Designing a minibinder against a reactive intermediate/imine deaminase

An isoleucine, set in a loop just ahead of a glycine and a proline, is the landmark of our site on the target, a reactive intermediate/imine deaminase. Our binder is a helical protein of 68 residues. All the structures and binding effects here come from computation, and none from measurement.

The target: MEFITATEAPAAIGPYSHAVVRNGLAYCSGALPLDPASMALVDGIEGQSEQVIKNMTAVLEAAGSSLNKVVKTTIFLSDMGDFPVVNRVYAAAFGEHKPARSTVQVAALPLGALIEIECIAEVE

The starting binder: SEHLSEEDREKVRLYARILRNNGEKKGREGALAFIEYARMNGQDEILRHVAELLREIDPDLYRELYEN

That isoleucine is the target's Ile13, and the binder's Tyr15, Phe34, Tyr37 and Asn41 gather around it. The binder's first helix also runs along the target loop from Ala37 to Asp43, while its second reaches the target's Pro110 and Leu111. Mutations always refer to the binder, and we compare each variant with the parent, the best design so far.

Variant 1. We begin with L14P and K26Q. The binder's Leu14 grazes target Ala11, while its Lys26 packs against target Leu41, hydrogen-bonds to that residue's backbone and forms a salt bridge with Asp43. Predicted affinity decreases. Pro14 has no steady contact, Gln26 only brushes Leu41, and hydrogen bonds to target Tyr16 and Ile13 rearrange or disappear. The lost charge pair or a proline-strained helix could be responsible.

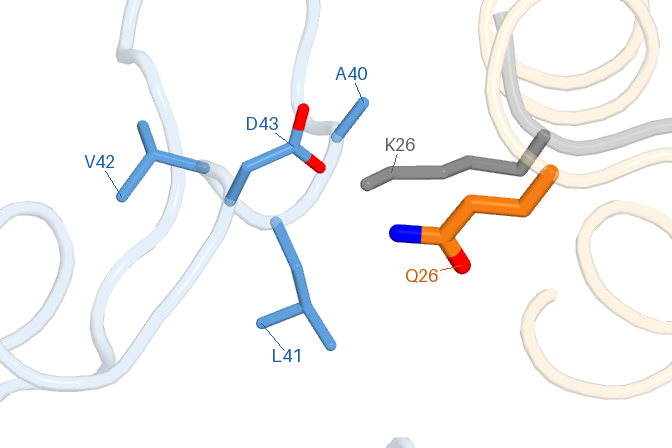
K26Q beside target Leu41 and Asp43, with the old side chain gray, the new one orange and target residues blue. These views use one predicted model apiece and draw its polar contacts as dashes; the text counts only contacts that most of the models share.

Variant 2. Next come Y37F and N41D, in the second helix. Binder Tyr37 lies against target Ile13, Pro110 and Leu111 and hydrogen-bonds to Tyr16. Binder Asn41 covers target Ile13 through Pro15 and bonds to the Ile13 backbone. This variant is predicted to bind far worse, and no reliable complex emerges. Both mutations remove a hydrogen-bond donor, and aspartate may bring an unwelcome charge to a largely nonpolar loop.

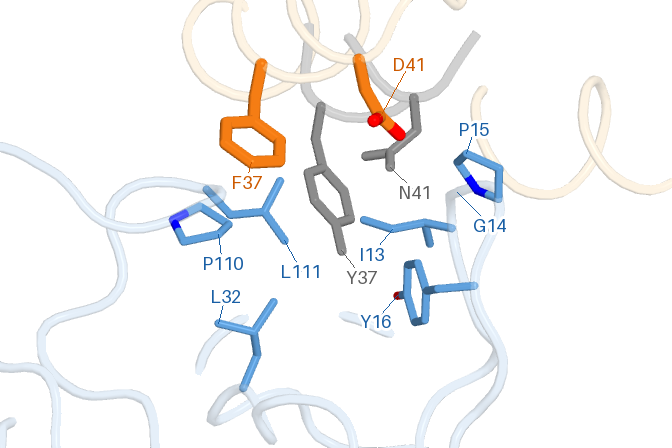
Y37F and N41D with target Ile13, Pro15, Tyr16, Pro110 and Leu111.

Variant 3. K26W alone replaces the lysine that engages target Leu41 and Asp43. Predicted affinity is much lower, and the binder's placement becomes uncertain. Tryptophan is bulky and uncharged, so it probably cannot stand in for a flexible chain that reaches both a backbone and a carboxylate.

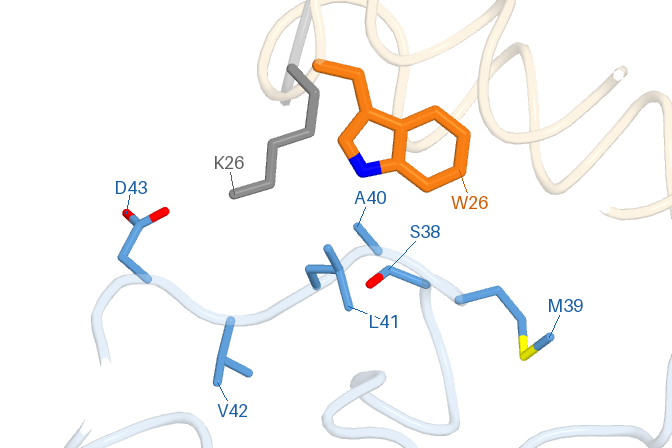
K26W, laid onto the parent's pose, near target Leu41 and Asp43.

Variant 4. With I18Y and N21K, we change the binder residues that rest on target Met39 and Ser38, respectively. Predicted affinity is lower. Tyr18 spreads across target Ala11, Ala37, Ser38 and Met39, Lys21 stays on Ser38, and binder Lys25 gains a salt bridge to target Asp35. Binder Arg17 loses its bond to the Ala37 backbone, but the contacts offer no clear explanation. A broader footprint need not help.

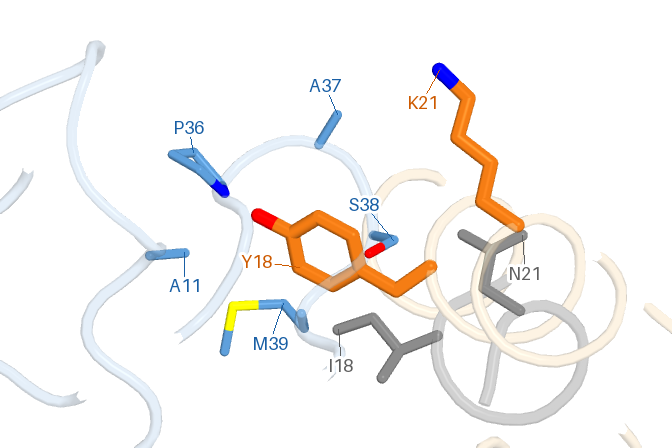
I18Y and N21K with target Ala11, Ala37, Ser38 and Met39.

Variant 5. Now take R17F with K26L. Binder Arg17 hydrogen-bonds to the backbone of target Ala37, and binder Lys26 holds target Leu41 and Asp43. Predicted affinity decreases sharply, with no dependable binding arrangement. Neither hydrophobic side chain can donate a hydrogen bond, which plausibly matters, though we cannot divide the blame.

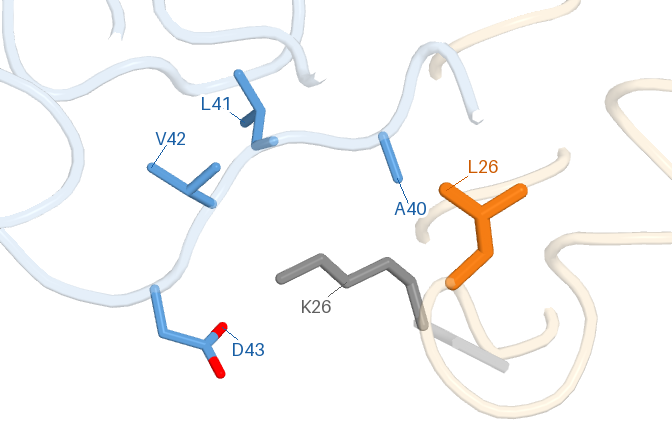
K26L, overlaid on the parent's pose, near target Leu41 and Asp43.

Variant 6. N21S shortens a binder residue that sits on target Ser38, and A33H enlarges one that just reaches target Leu111. The pair is predicted to bind much worse, leaving the pose unresolved. Serine may be too short, or the histidine ring may fit awkwardly beside Leu111.

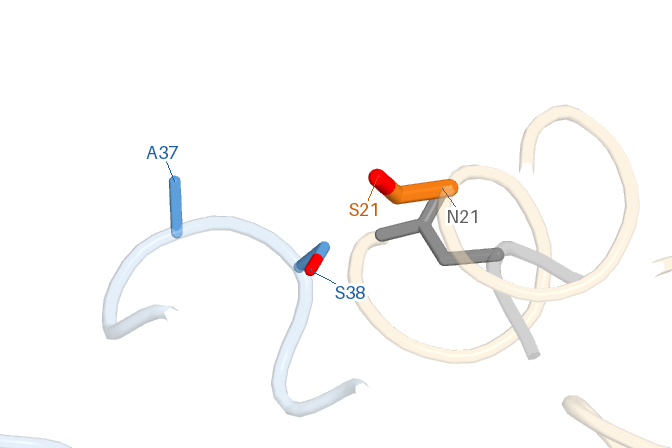
N21S next to target Ala37 and Ser38.

Variant 7. Here N22K and K26N exchange side chains one helical turn apart. Binder Asn22 hydrogen-bonds to the target's Met39 backbone and packs against Ala40, close to where Lys26 meets Leu41 and Asp43. Predicted affinity is far lower, and no trustworthy pose appears. The composition is unchanged, which suggests that each group must sit at the right distance from its partner.

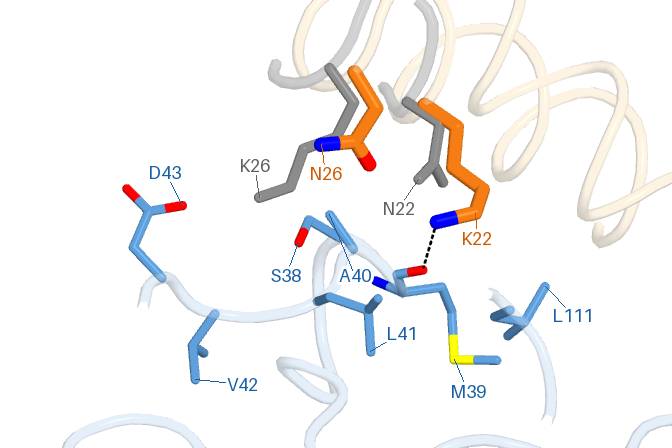
N22K and K26N along target Ser38 through Asp43, with Leu111 also shown.

Variant 8. N22P, on its own, replaces the asparagine that contacts target Met39 and Ala40. We see a large decrease in predicted affinity, and no settled complex. Proline lacks the side-chain amide and tends to disrupt helices, so both the contact and its support may suffer.

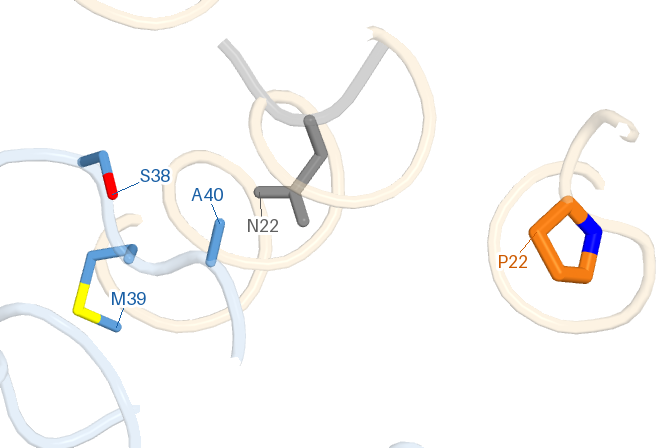
N22P, placed on the parent's pose, beside target Ser38, Met39 and Ala40.

Variant 9. We turn to R17L and Q43R. Binder Arg17 bonds to the target's Ala37 backbone, while Gln43, in the binder's third helix, lightly touches target Ile13 and Gly14. The variant is predicted to bind far worse and cannot be placed with confidence. Losing a polar side chain at 17 or adding a charge near Ile13 might account for this.

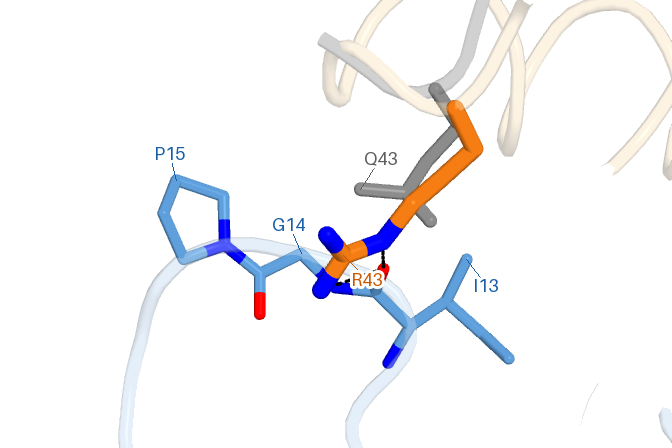
Q43R near target Ile13, Gly14 and Pro15.

Variant 10. R17Y and Y37F alter the binder's link to target Ala37 and its ring among target Ile13, Tyr16, Pro110 and Leu111. Predicted affinity is much lower, without a reliable pose. Y37F has now appeared in two such variants, but always with another mutation, so we cannot conclude that the hydroxyl is essential.

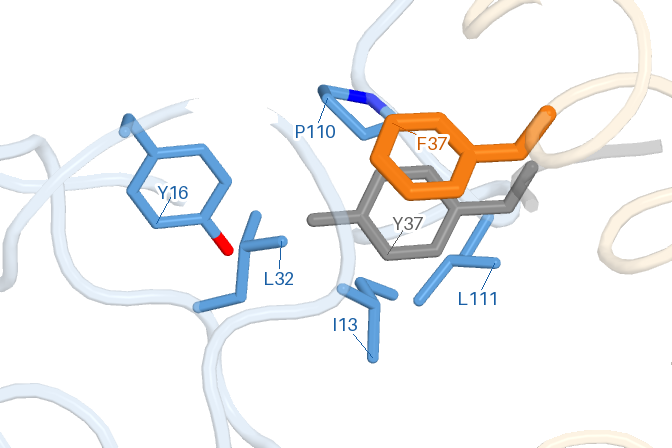
Y37F among target Ile13, Tyr16, Leu32, Pro110 and Leu111.

Variant 11. R17A simply trims away the side chain that reaches the target's Ala37 backbone. Predicted affinity decreases greatly, and the docking is uncertain. Since alanine adds no bulk and suits helices, this parent seems to benefit from a longer, polar side chain here, whether for that bond or for some other reason.

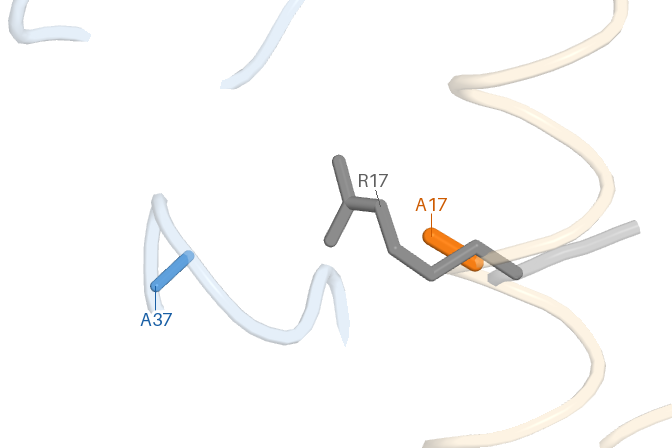
R17A opposite target Ala37.

Variant 12. A38F changes an alanine in the binder's second helix that scarcely reaches target Ile13. Predicted affinity increases, and this becomes the parent. Phe38 packs against Ile13, while binder Phe34 leaves Ile13 for target Leu34, Met39 and Leu111. Binder Tyr37 and Asn41 lose their hydrogen bonds to target Tyr16 and Ile13. Better hydrophobic packing apparently outweighs those losses.

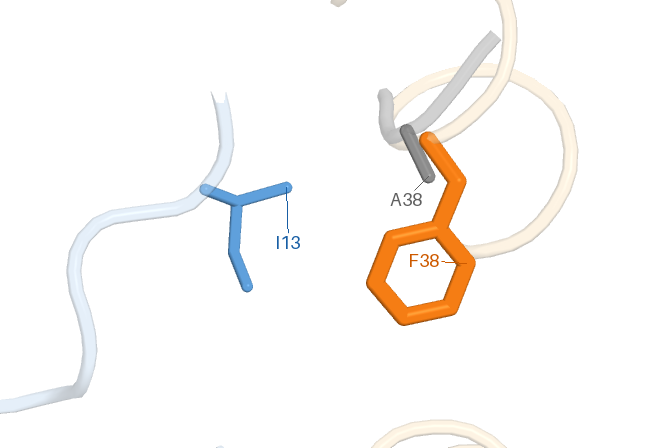
A38F beside target Ile13.

Variant 13. L14E and A33R put charges where the binder only skims target Ala11 and Leu111, respectively. This variant is predicted to bind better, and we carry both mutations forward. Glu14 makes no lasting target contact, whereas Arg33 hydrogen-bonds to the Leu111 backbone. That bond is a plausible reason, although glutamate might also help by replacing a largely unused hydrophobic side chain.

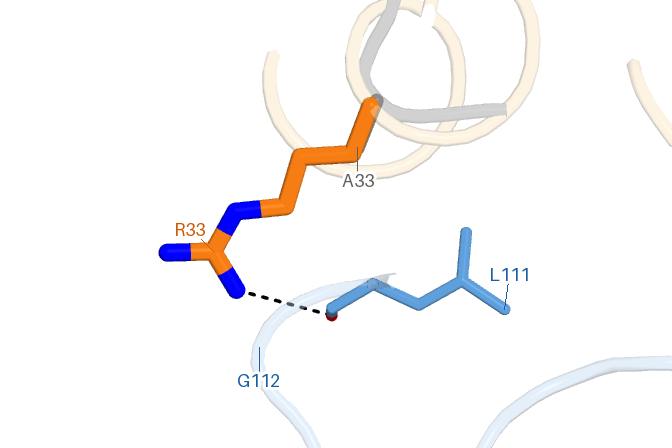
A33R with target Leu111 and Gly112.

Variant 14. Consider K26V with N41S. Binder Lys26 still engages target Leu41 and Asp43, and binder Asn41 now rests on target Ile13 and Gly14. Predicted affinity is far lower. Val26 merely grazes target Ala40 and Ser41 has no steady contact, though binder Arg33 gains packing on Leu111. Both replacements look too short, and valine also gives up the charge.

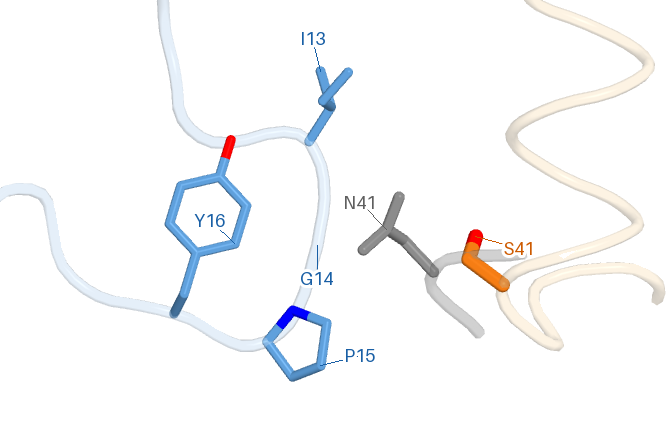
N41S near target Ile13, Gly14, Pro15 and Tyr16.

Variant 15. N22A removes the amide that bonds to the target's Met39 backbone and lies against Ala40. The result is predicted to bind much worse. Ala22 makes no persistent contact with the target. Because alanine, unlike proline, is comfortable in a helix, this points to the asparagine's own interactions as important.

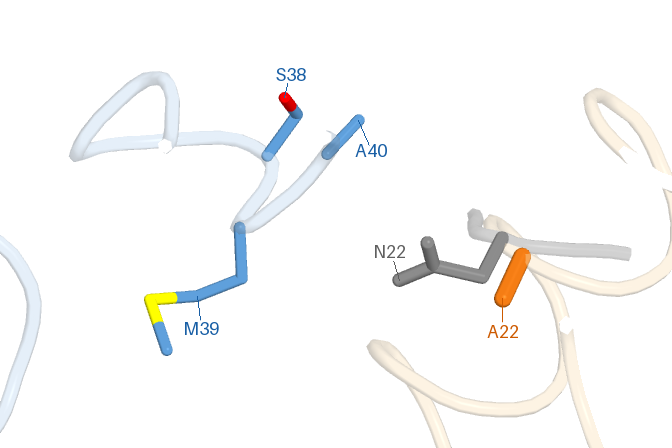
N22A facing target Ser38, Met39 and Ala40.

Variant 16. Next we have R17Q and V50A. Binder Arg17 still bonds to the target's Ala37 backbone, and Val50, in the third helix, has no steady target contact. Predicted affinity is higher, so both mutations join the parent. Neither new residue touches the target consistently, and binder Phe34 loses contact with target Leu34. The contacts do not explain the gain, but they show that the Ala37 bond is dispensable in this background.

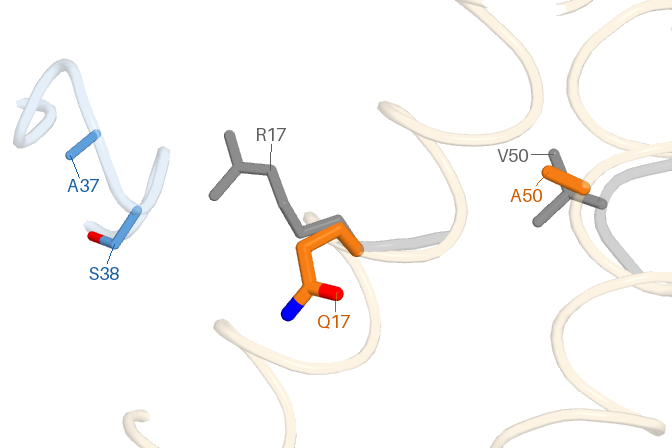
R17Q and V50A, with target Ala37 and Ser38 shown.

Variant 17. N21V replaces a binder asparagine that, in this parent, both packs on target Ser38 and hydrogen-bonds to its backbone. Predicted affinity decreases. Val21 keeps the packing without the bond. Binder Lys25 also comes away from target Ser38 and Ala40, while Phe34 regains target Leu34. An amide probably suits this stretch of backbone better than a branched hydrocarbon does.

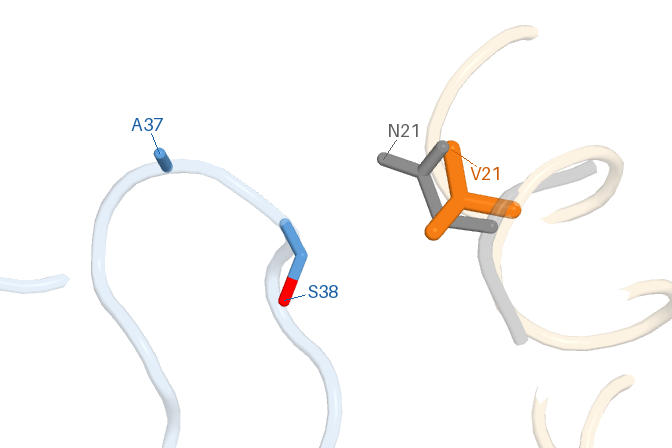
N21V beside target Ala37 and Ser38.

Variant 18. K26Q is paired with F34Y. Binder Lys26 has its contacts with target Leu41 and Asp43, and binder Phe34 packs on target Met39 and Leu111. The combination is predicted to bind worse. Tyr34 preserves that packing and adds a hydrogen bond to the Met39 backbone. Gln26 still bonds to the Leu41 backbone but loses the packing and salt bridge, which may cost more than the hydroxyl provides.

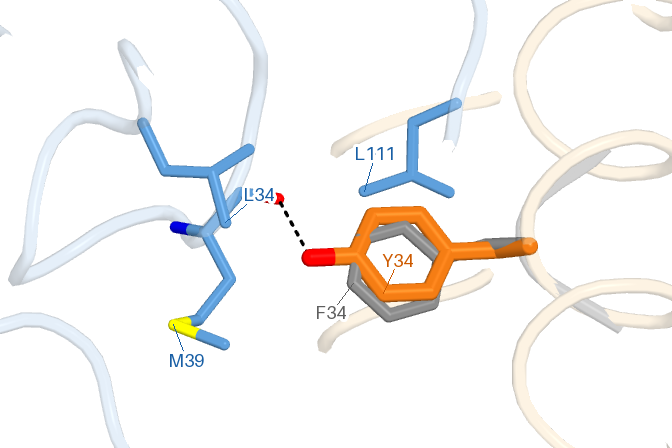
F34Y with target Leu34, Met39 and Leu111.

Variant 19. K26Q and Q43L change the lysine at target Leu41 and Asp43 and the glutamine that brushes target Ile13 and Gly14. Predicted affinity is lower. Binder Leu43 packs on Ile13, and Gln26 keeps only the bond to the Leu41 backbone. K26Q never appears alone, but a decrease with three different partners suggests that the lysine's salt bridge and packing matter.

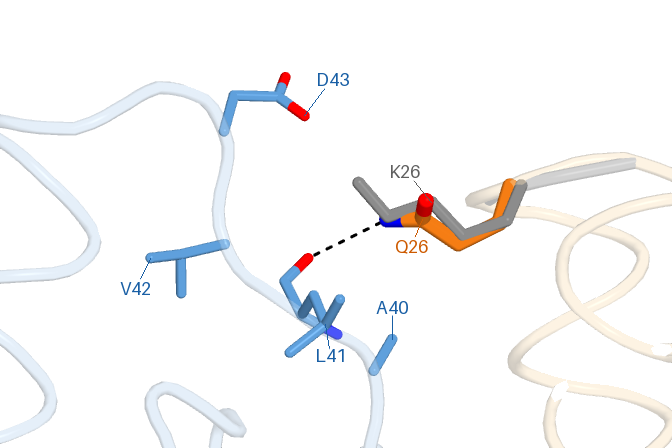
K26Q alongside target Ala40, Leu41, Val42 and Asp43.

The best design is therefore variant 16, carrying L14E, R17Q, A33R, A38F and V50A. It is predicted to bind far better than the starting binder, and its modelled interface is confident.

Its sequence: SEHLSEEDREKVREYAQILRNNGEKKGREGALRFIEYFRMNGQDEILRHAAELLREIDPDLYRELYEN

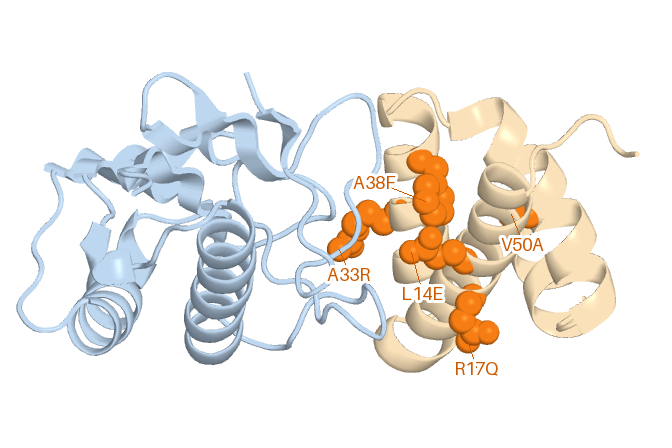
The whole final complex, with the target pale blue, the binder pale orange and side chains that differ from the start as orange spheres.

So what does this target want? Around its Ile13, the predictions favor aromatic cover from binder Tyr15, Tyr37 and Phe38, with Asn41 alongside. Phenylalanine at 38 is the one gain traced to a single mutation. Binder Ile18 and Phe34 supply hydrophobic packing on target Met39, and Phe34 and Tyr37 also cover target Leu111. The best design uses Arg33 to reach that leucine's backbone, though its separate contribution is unknown.

Along the target loop from Ser38 to Asp43, the predictions favor polar side chains of the right length: binder Asn21 for the Ser38 backbone, Asn22 for the Met39 backbone, and a positive Lys26 for Leu41 and Asp43, with Lys25 packing nearby. They argue against shortening Asn22, making position 21 hydrophobic, neutralizing Lys26 or putting proline in the first helix. At binder position 17, glutamine is tolerated in the final background, while alanine and the bulky hydrophobic or aromatic replacements appear only in variants with much lower predicted affinity.